The site on this target, an anti-sigma factor antagonist from Actinomadura, posed a problem of mixed chemistry. A largely hydrophobic loop at the end of the chain lay between a charged stretch of helix and strands bearing a tryptophan, a glutamine and a glutamate. A binder had to cover the irregular nonpolar surface while leaving nearby charges access to water or a partner.

Target sequence: MAVMPDASSSGPNLGVDVEQSGPWLTAQLHGELDWATVSTLLERVGPLIAQEVPPQIALDLSGVTFSDSSGINAFIRLWKHASAAGGELVLLRPRPRMAELLTRTGVDRHILVLTMLPV

Starting minibinder, 87 residues: SPNYTADEVHSRLFELMFKPSEIPLEELKRIARELLEAFLKIAEKESEEDAEIVRELIEELEKAKTPQEVLKVMLELKRIVFKYLPQ

Modelled complex:
């Protein structure tokens, strides 16, 4: 493979920490969402949707510094999965740049975007 | 109460839930009540089971003391309203 920079110096570009908060399983995301990291999001959150009946999932975006269309498509895919299982997926606390992207793509007309969880 | 369609109730729910931190609790509750009452008119014609759930949500709304509790009521309403939207 060509002369790539030492990947160990940058570490993972997306971290996912899961916490139960009342009826919600909250996935706190940290870092960047792109084609290289979206599989981490899907692998960590997909099983949570499958294990809950009905699933109530929040994706906490307050630590997400960048997203492209791959990230947006992942949100839609997860939302559809939770909805089909009779549950709910919400997006929580996007930063301004992410909030603008959600508006431009129309995602915020289909997926709830919140600043605090319903409890 | 206004005569909203299910689509209009759904759209207004999304707008309200996005903005709860920007409005006083009592105003949030007043708008939420308007939406619940508007949908109750629809549910009473279509499903007494749903209508009863909506009446219980109105009672729950009146007892709500935090924006998070109001949002919980609104989320439950959204789930019912979704059944009345085109596939």
């Amino acid at each position: 493979m060509a002369v790539m920079p030492d990947a160990s110096s940058s570490g993972p570009n997306l971290g996912v920490d899961v916490e139960q908060s009342g009826p919600w399983l909250t996935a706190q995301l940290h870092g960047e969402l792109d084609w290289a990291t979206v599989s981490t999001l899907l692998e960590r959150v997909g099983p949570l949707i499958a294990q809950e009946v009905p699933p109530q999932i929040a994706l906490d975006l307050s630590g997400v510094t960048f997203s492209d269309s791959s990230g947006i498509n992942a949100f839609i895919r997860l939302w559809k999965h939770a909805s089909a299982a009779g549950g709910e997926l919400v997006l929580l606390r996007p930063r301004p740049r992410m909030a603008e992207l959600l508006t431009r793509t129309g995602v915020d007309r289909h997926i709830l975007v919140l600043t605090m969880l319903p409890v | 109460s206004p005569n909203y369609t299910a689509d209009e109730v759904h759209s207004r729910l999304f707008e309200l839930m996005f903005k709860p931190s920007e409005i006083p609790l009592e105003e949030l509750k007043r708008i939420a009540r308007e939406l619940l009452e508007a949908f109750l008119k629809i549910a009473e014609k279509e499903s007494e089971e749903d209508a009863e759930i909506v009446r219980e949500l109105i009672e729950e709304l009146e007892k709500a003391k935090t924006p998070q509790e109001v949002l919980k009521v609104m989320l439950e309403l959204k789930r019912i309203v979704f059944k009345y939207l085109p596939q």

All structures and binding outcomes here were predicted by computation, and none was measured in an assay.

In the starting model, binder helix 1 laid F14, M17 and F18 along target residues R109 to L114. Binder helix 4 met the end of the target loop through Q68, L71 and K72, and reached the strands through L75, K78 and R79. Every substitution was made in the binder, and each mutant was built on and compared with the best design so far.

## Mutant 1: Q68E

Q68, on helix 4, rested against target M116 and V119 and shared a backbone-to-backbone hydrogen bond with V119. Following Q68E, the complex was predicted to be much less stable. The mutant had no reliable pose. Glutamate keeps the backbone and roughly the shape of glutamine, so the likely cost was a negative charge beside nonpolar side chains and the target's C-terminus. The substitution was dropped.

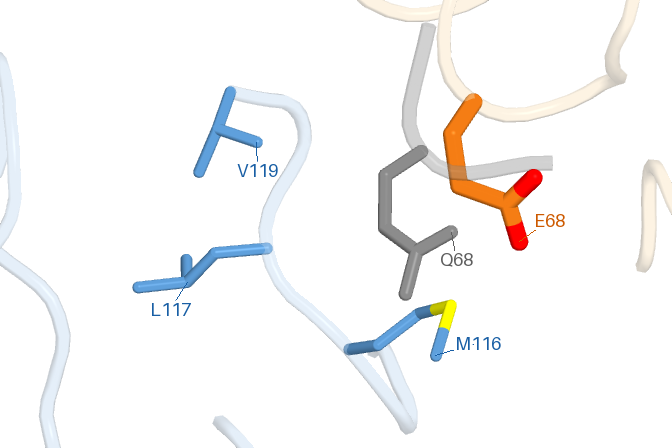
Q68E near target M116, L117 and V119, with the old side chain in gray, the new one in orange and target residues in blue. Throughout, dashed lines are the polar contacts of just the one model drawn; the text follows the consensus of the predictions, so the two can differ.

## Mutant 2: F14Q

The ring of F14, on helix 1, lay across target R109, H110, I111 and L112. With F14Q, the binder was expected to bind less tightly. Its placement became uncertain. A flexible polar amide probably could not replace the broad nonpolar face covering this junction of helix and loop, and F14 stayed.

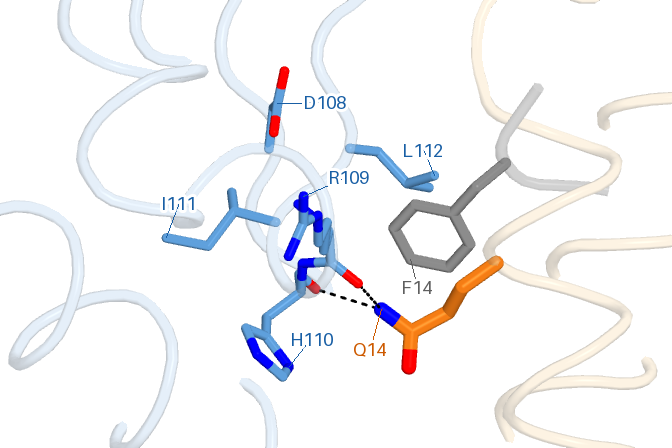
F14Q beside target residues D108 to L112.

## Mutant 3: L75Y

L75, on helix 4, sat among target W24, E88 and P118. Logged L75Y. Predicted affinity for the target: greatly worsened. No dependable complex emerged, though the earlier pose suggested that a long, rigid phenol would crowd the space between the target's tryptophan and proline. Leucine was retained.

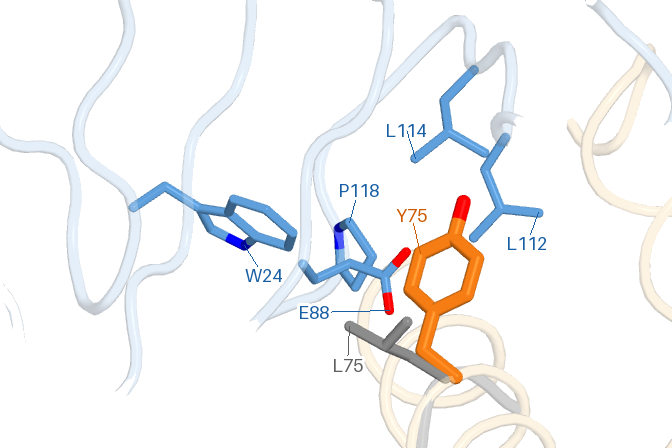
L75Y, overlaid on the earlier design's pose, with target W24, E88, L112, L114 and P118.

## Mutant 4: L75M

The same leucine, touching target W24, E88 and P118, was changed to methionine. According to the structural model, L75M sharply decreased binding. The new contacts could not be assigned with confidence. Methionine is nonpolar and close to leucine in size, so this spot seemed to need leucine's compact, branched shape as well as its hydrophobicity. L75 stayed.

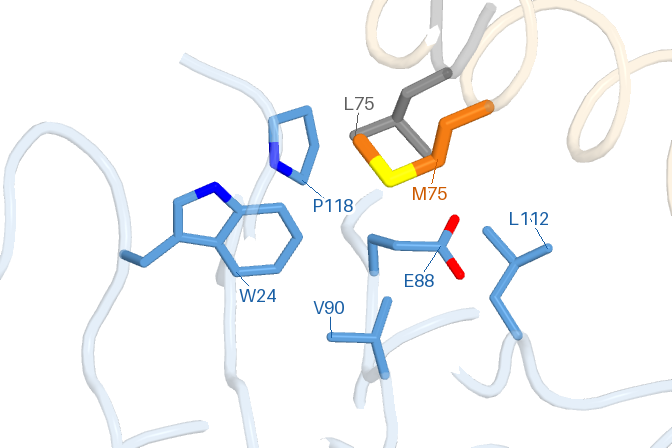
L75M among target W24, E88, V90, L112 and P118.

## Mutant 5: L71M

L71, a turn earlier on helix 4, pressed against target M116 and P118. Following L71M, the modelled complex was far less stable. It gave no trustworthy arrangement to inspect. An unbranched side chain may have fitted the loop less snugly and lost more freedom on burial. The starting sequence remained the best design so far.

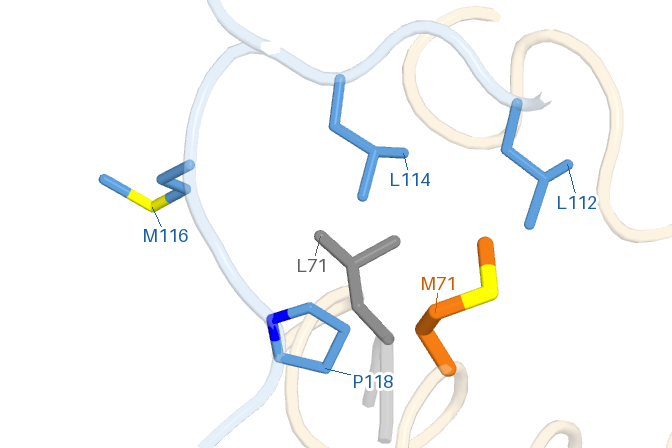
L71M facing target L112, L114, M116 and P118.

## Mutant 6: K78I

K78, on helix 4, formed a salt bridge with target E88 and leaned on target L112. With K78I, the binder was expected to bind far less tightly. The pose was unresolved, but isoleucine cannot form a salt bridge. Lysine, which was kept, probably suited this boundary by offering methylene groups to the leucine and a positive tip to the glutamate.

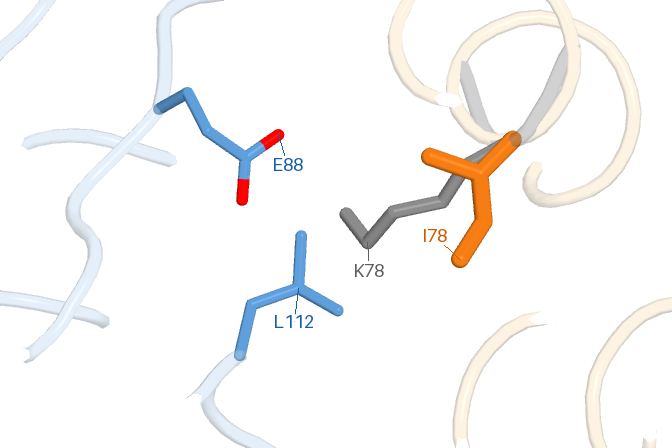
K78I, superimposed on the earlier design's pose, with target E88 and L112.

## Mutant 7: F82D

F82, farther along helix 4, had no steady contact with the target. Logged F82D. Predicted affinity for the target: greatly improved. D82 made no steady contact either, although binder F18 gained a backbone hydrogen bond to target T115. The local contacts did not explain the gain. Replacing a spare hydrophobic ring with a charge may have disfavored competing orientations of the binder. F82D was carried forward.

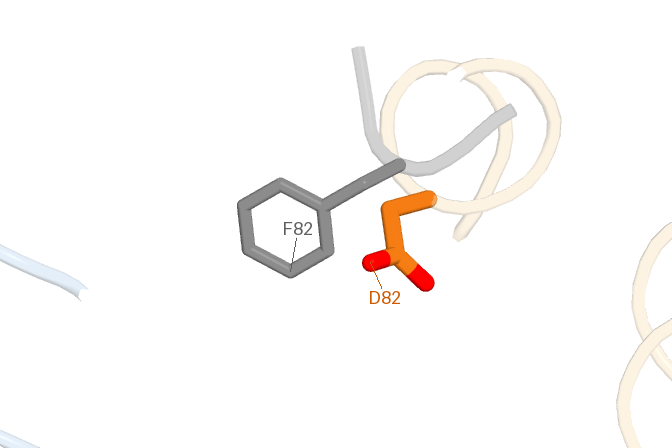
F82D, with no target residue close enough to be drawn.

## Mutant 8: P20A

P20, on helix 1, lay against target M116. According to the structural model, P20A increased binding to the target. A20 only grazed M116, while binder S21 gained a hydrogen bond to target T115 and the backbone bond from binder F18 was lost. Removing proline's constraint plausibly let this part of the helix settle better against the loop. The best design so far became F82D+P20A.

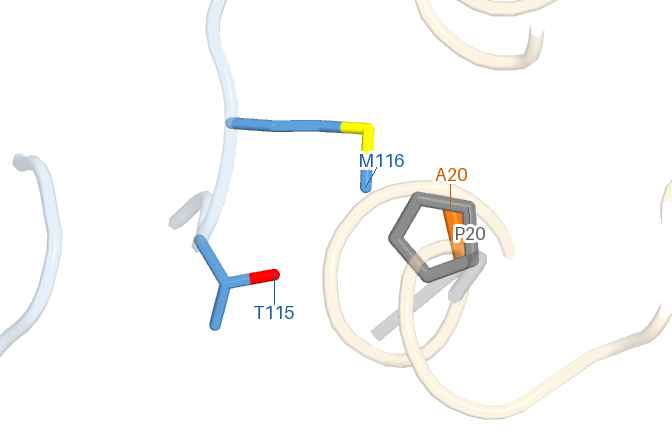
P20A next to target T115 and M116.

## Mutant 9: M17L

M17, on helix 1, touched target L112 and L114. Following M17L, the computed complex was less stable. L17 reached the same residues, so the contacts alone gave no explanation. Leucine branches nearer the backbone and may have fitted awkwardly where methionine could bend. The substitution was set aside.

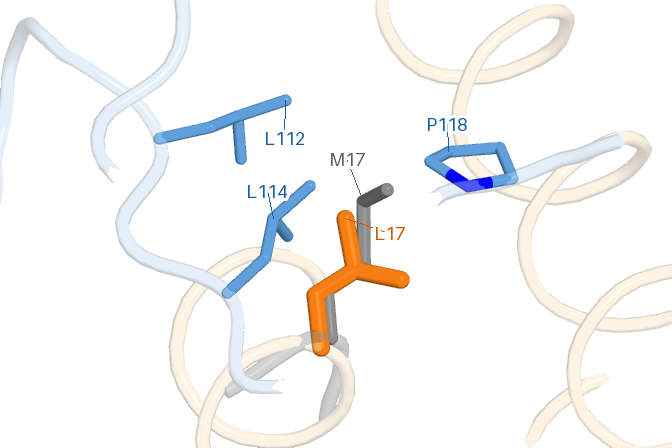
M17L with target L112, L114 and P118.

## Mutant 10: F18V

F18, on helix 1, covered target V113 and T115. With F18V, the binder was expected to bind less tightly. V18 only brushed target L112, V113 and L114, and binder M17 lost its contact with L114. Valine was probably too short to cover the loop as the ring had, so F18 was retained.

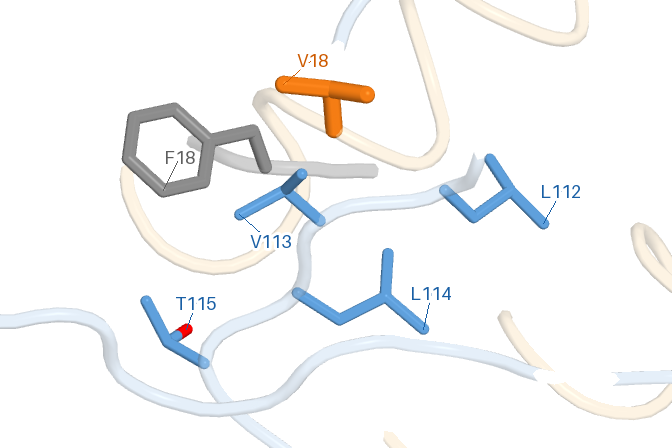
F18V alongside target residues L112 to T115.

## Mutant 11: L71F

In the best design so far, L71 still met target M116 and P118. Logged L71F. Predicted affinity for the target: much worse. F71 kept those partners and added target L114, but the hydrogen bond from binder S21 to target T115 disappeared. The larger ring may have shifted the loop relative to helix 1, costing more than the added contact returned. It was not kept.

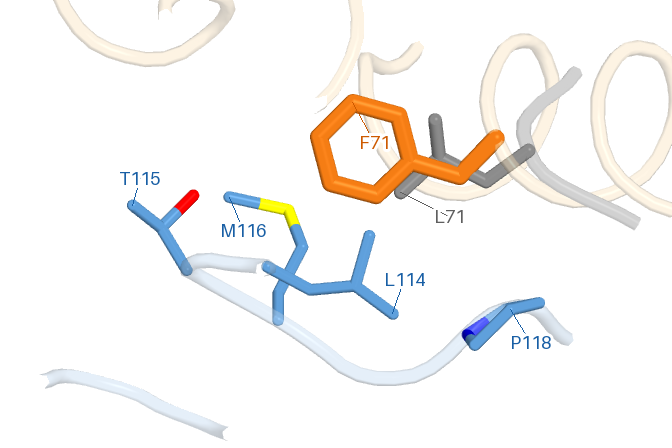
L71F near target L114, T115, M116 and P118.

## Mutant 12: M17A

M17, resting on target L112 and L114, was shortened to alanine. According to the structural model, M17A left binding about the same. A17 made only glancing contact with target L112, V113 and L114. Binder F18 gained contacts with target P94 and L114, while binder K72 lost target P118. The neighboring ring apparently compensated, perhaps using room that leucine had not left. With no clear gain, M17 stayed.

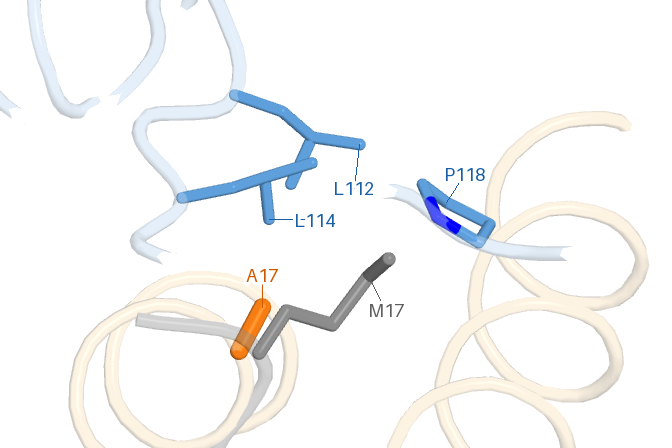
M17A opposite target L112, L114 and P118.

## Mutant 13: F14V

F14 still spanned target R109 to L112. Following F14V, the complex was predicted to be much less stable. V14 reached only L112. On helix 4, K72 lost contact with target P118, and K78 lost its salt bridge to target E88. Taken with F14Q, this suggested that the ring's breadth helped seat the whole binder, and that nonpolar character alone was insufficient. F14 was kept.

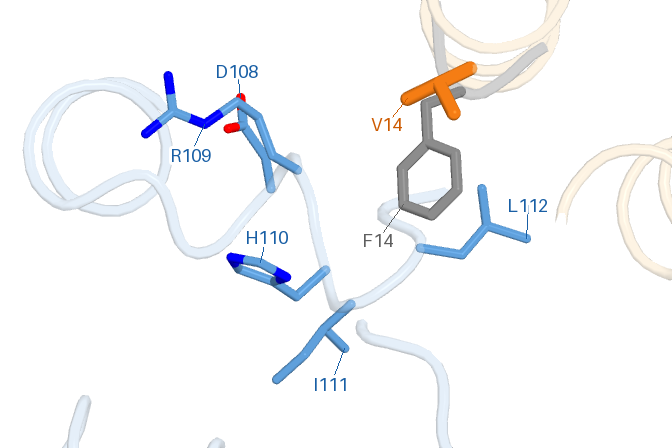
F14V with target D108, R109, H110, I111 and L112.

## Mutant 14: L71P

L71, lying against target M116 and P118, was changed to proline. With L71P, much weaker binding was expected. P71 touched the same residues, but binder K72 lost target P118. Proline lacks the backbone NH that a helix uses for hydrogen bonding and is shorter than leucine, so it probably distorted this turn and filled the space poorly. Leucine stayed.

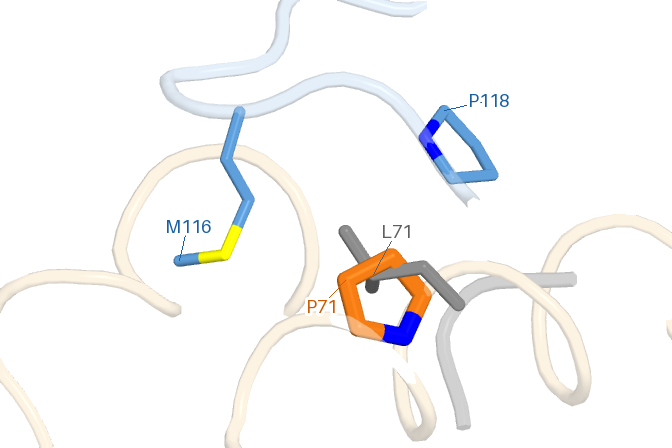
L71P beside target M116 and P118.

## Mutant 15: L13Y

L13, on helix 1, made no lasting contact with the target. Logged L13Y. Computed affinity for the target: sharply worsened. Y13 made none either, which left the loss unexplained by contacts. The bulkier, more polar side chain might have disturbed the binder's own packing next to F14. The substitution was discarded.

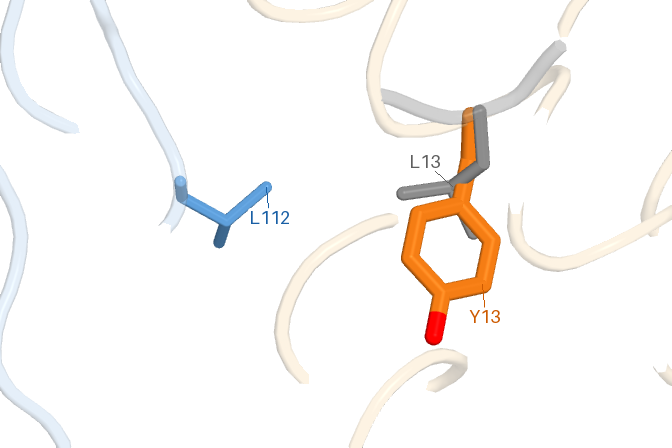
L13Y shown with target L112.

## Mutant 16: K72M

K72, on helix 4, lay along target P118 and V119. According to the structural model, K72M left binding essentially unaffected. M72 kept the same partners, suggesting that this contact relied on lysine's aliphatic stem more than its charge. The substitution was not carried forward.

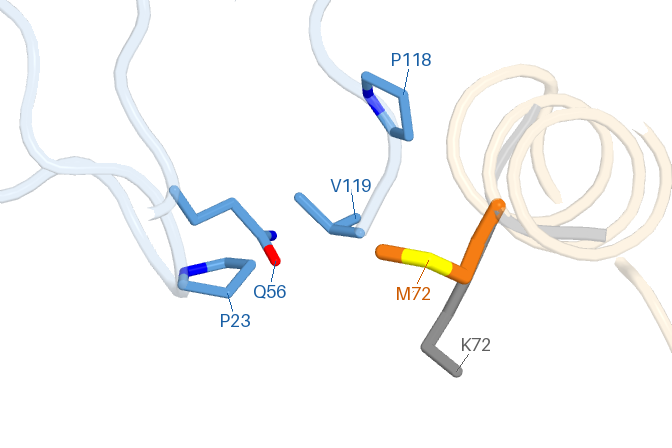
K72M near target P23, Q56, P118 and V119.

## The final design

The best design overall was F82D+P20A, predicted to bind far better than the start and with a confidently modelled interface.

Final sequence: SPNYTADEVHSRLFELMFKASEIPLEELKRIARELLEAFLKIAEKESEEDAEIVRELIEELEKAKTPQEVLKVMLELKRIVDKYLPQ

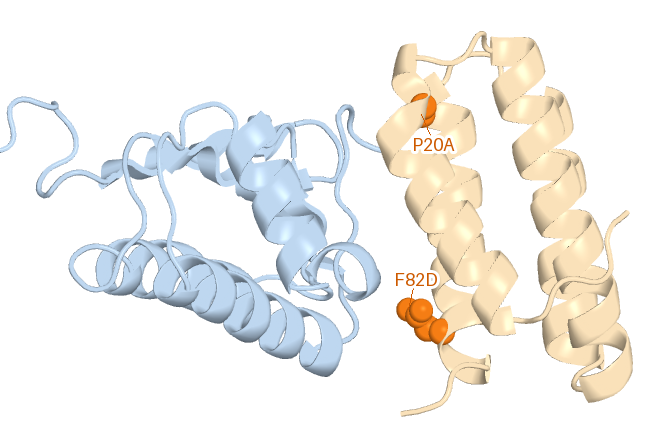
The final complex, with the target in pale blue, the binder in pale orange and the substituted side chains A20 and D82 as orange spheres.

In the final model, binder H10 also hydrogen-bonded to the backbone of target R109, and binder P67 touched target M116. Binder R79, initially hydrogen-bonded to target Q56, joined K78 in pairing with target E88.

## What the target wanted

The predictions favored closely fitted nonpolar side chains with polar partners at the edges. On binder helix 1, that meant broad rings at F14, over target R109 to L112, and at F18, over target V113 and T115. On helix 4, it meant leucine at 71 against target M116 and P118, and at 75 against target W24 and P118. Neutral glutamine was preferred at 68, and lysine at 78 beside target E88.

The predictions also favored alanine at binder position 20, accompanied by a hydrogen bond from S21 to target T115, and aspartate at binder position 82, outside the contact surface. Binder position 17 tolerated alanine better than leucine, and 72 tolerated methionine. The binder changes to avoid were a negative charge at 68, smaller side chains at 14 or 18, reshaping the leucines at 71 or 75, an uncharged branched residue at 78, and tyrosine at 13.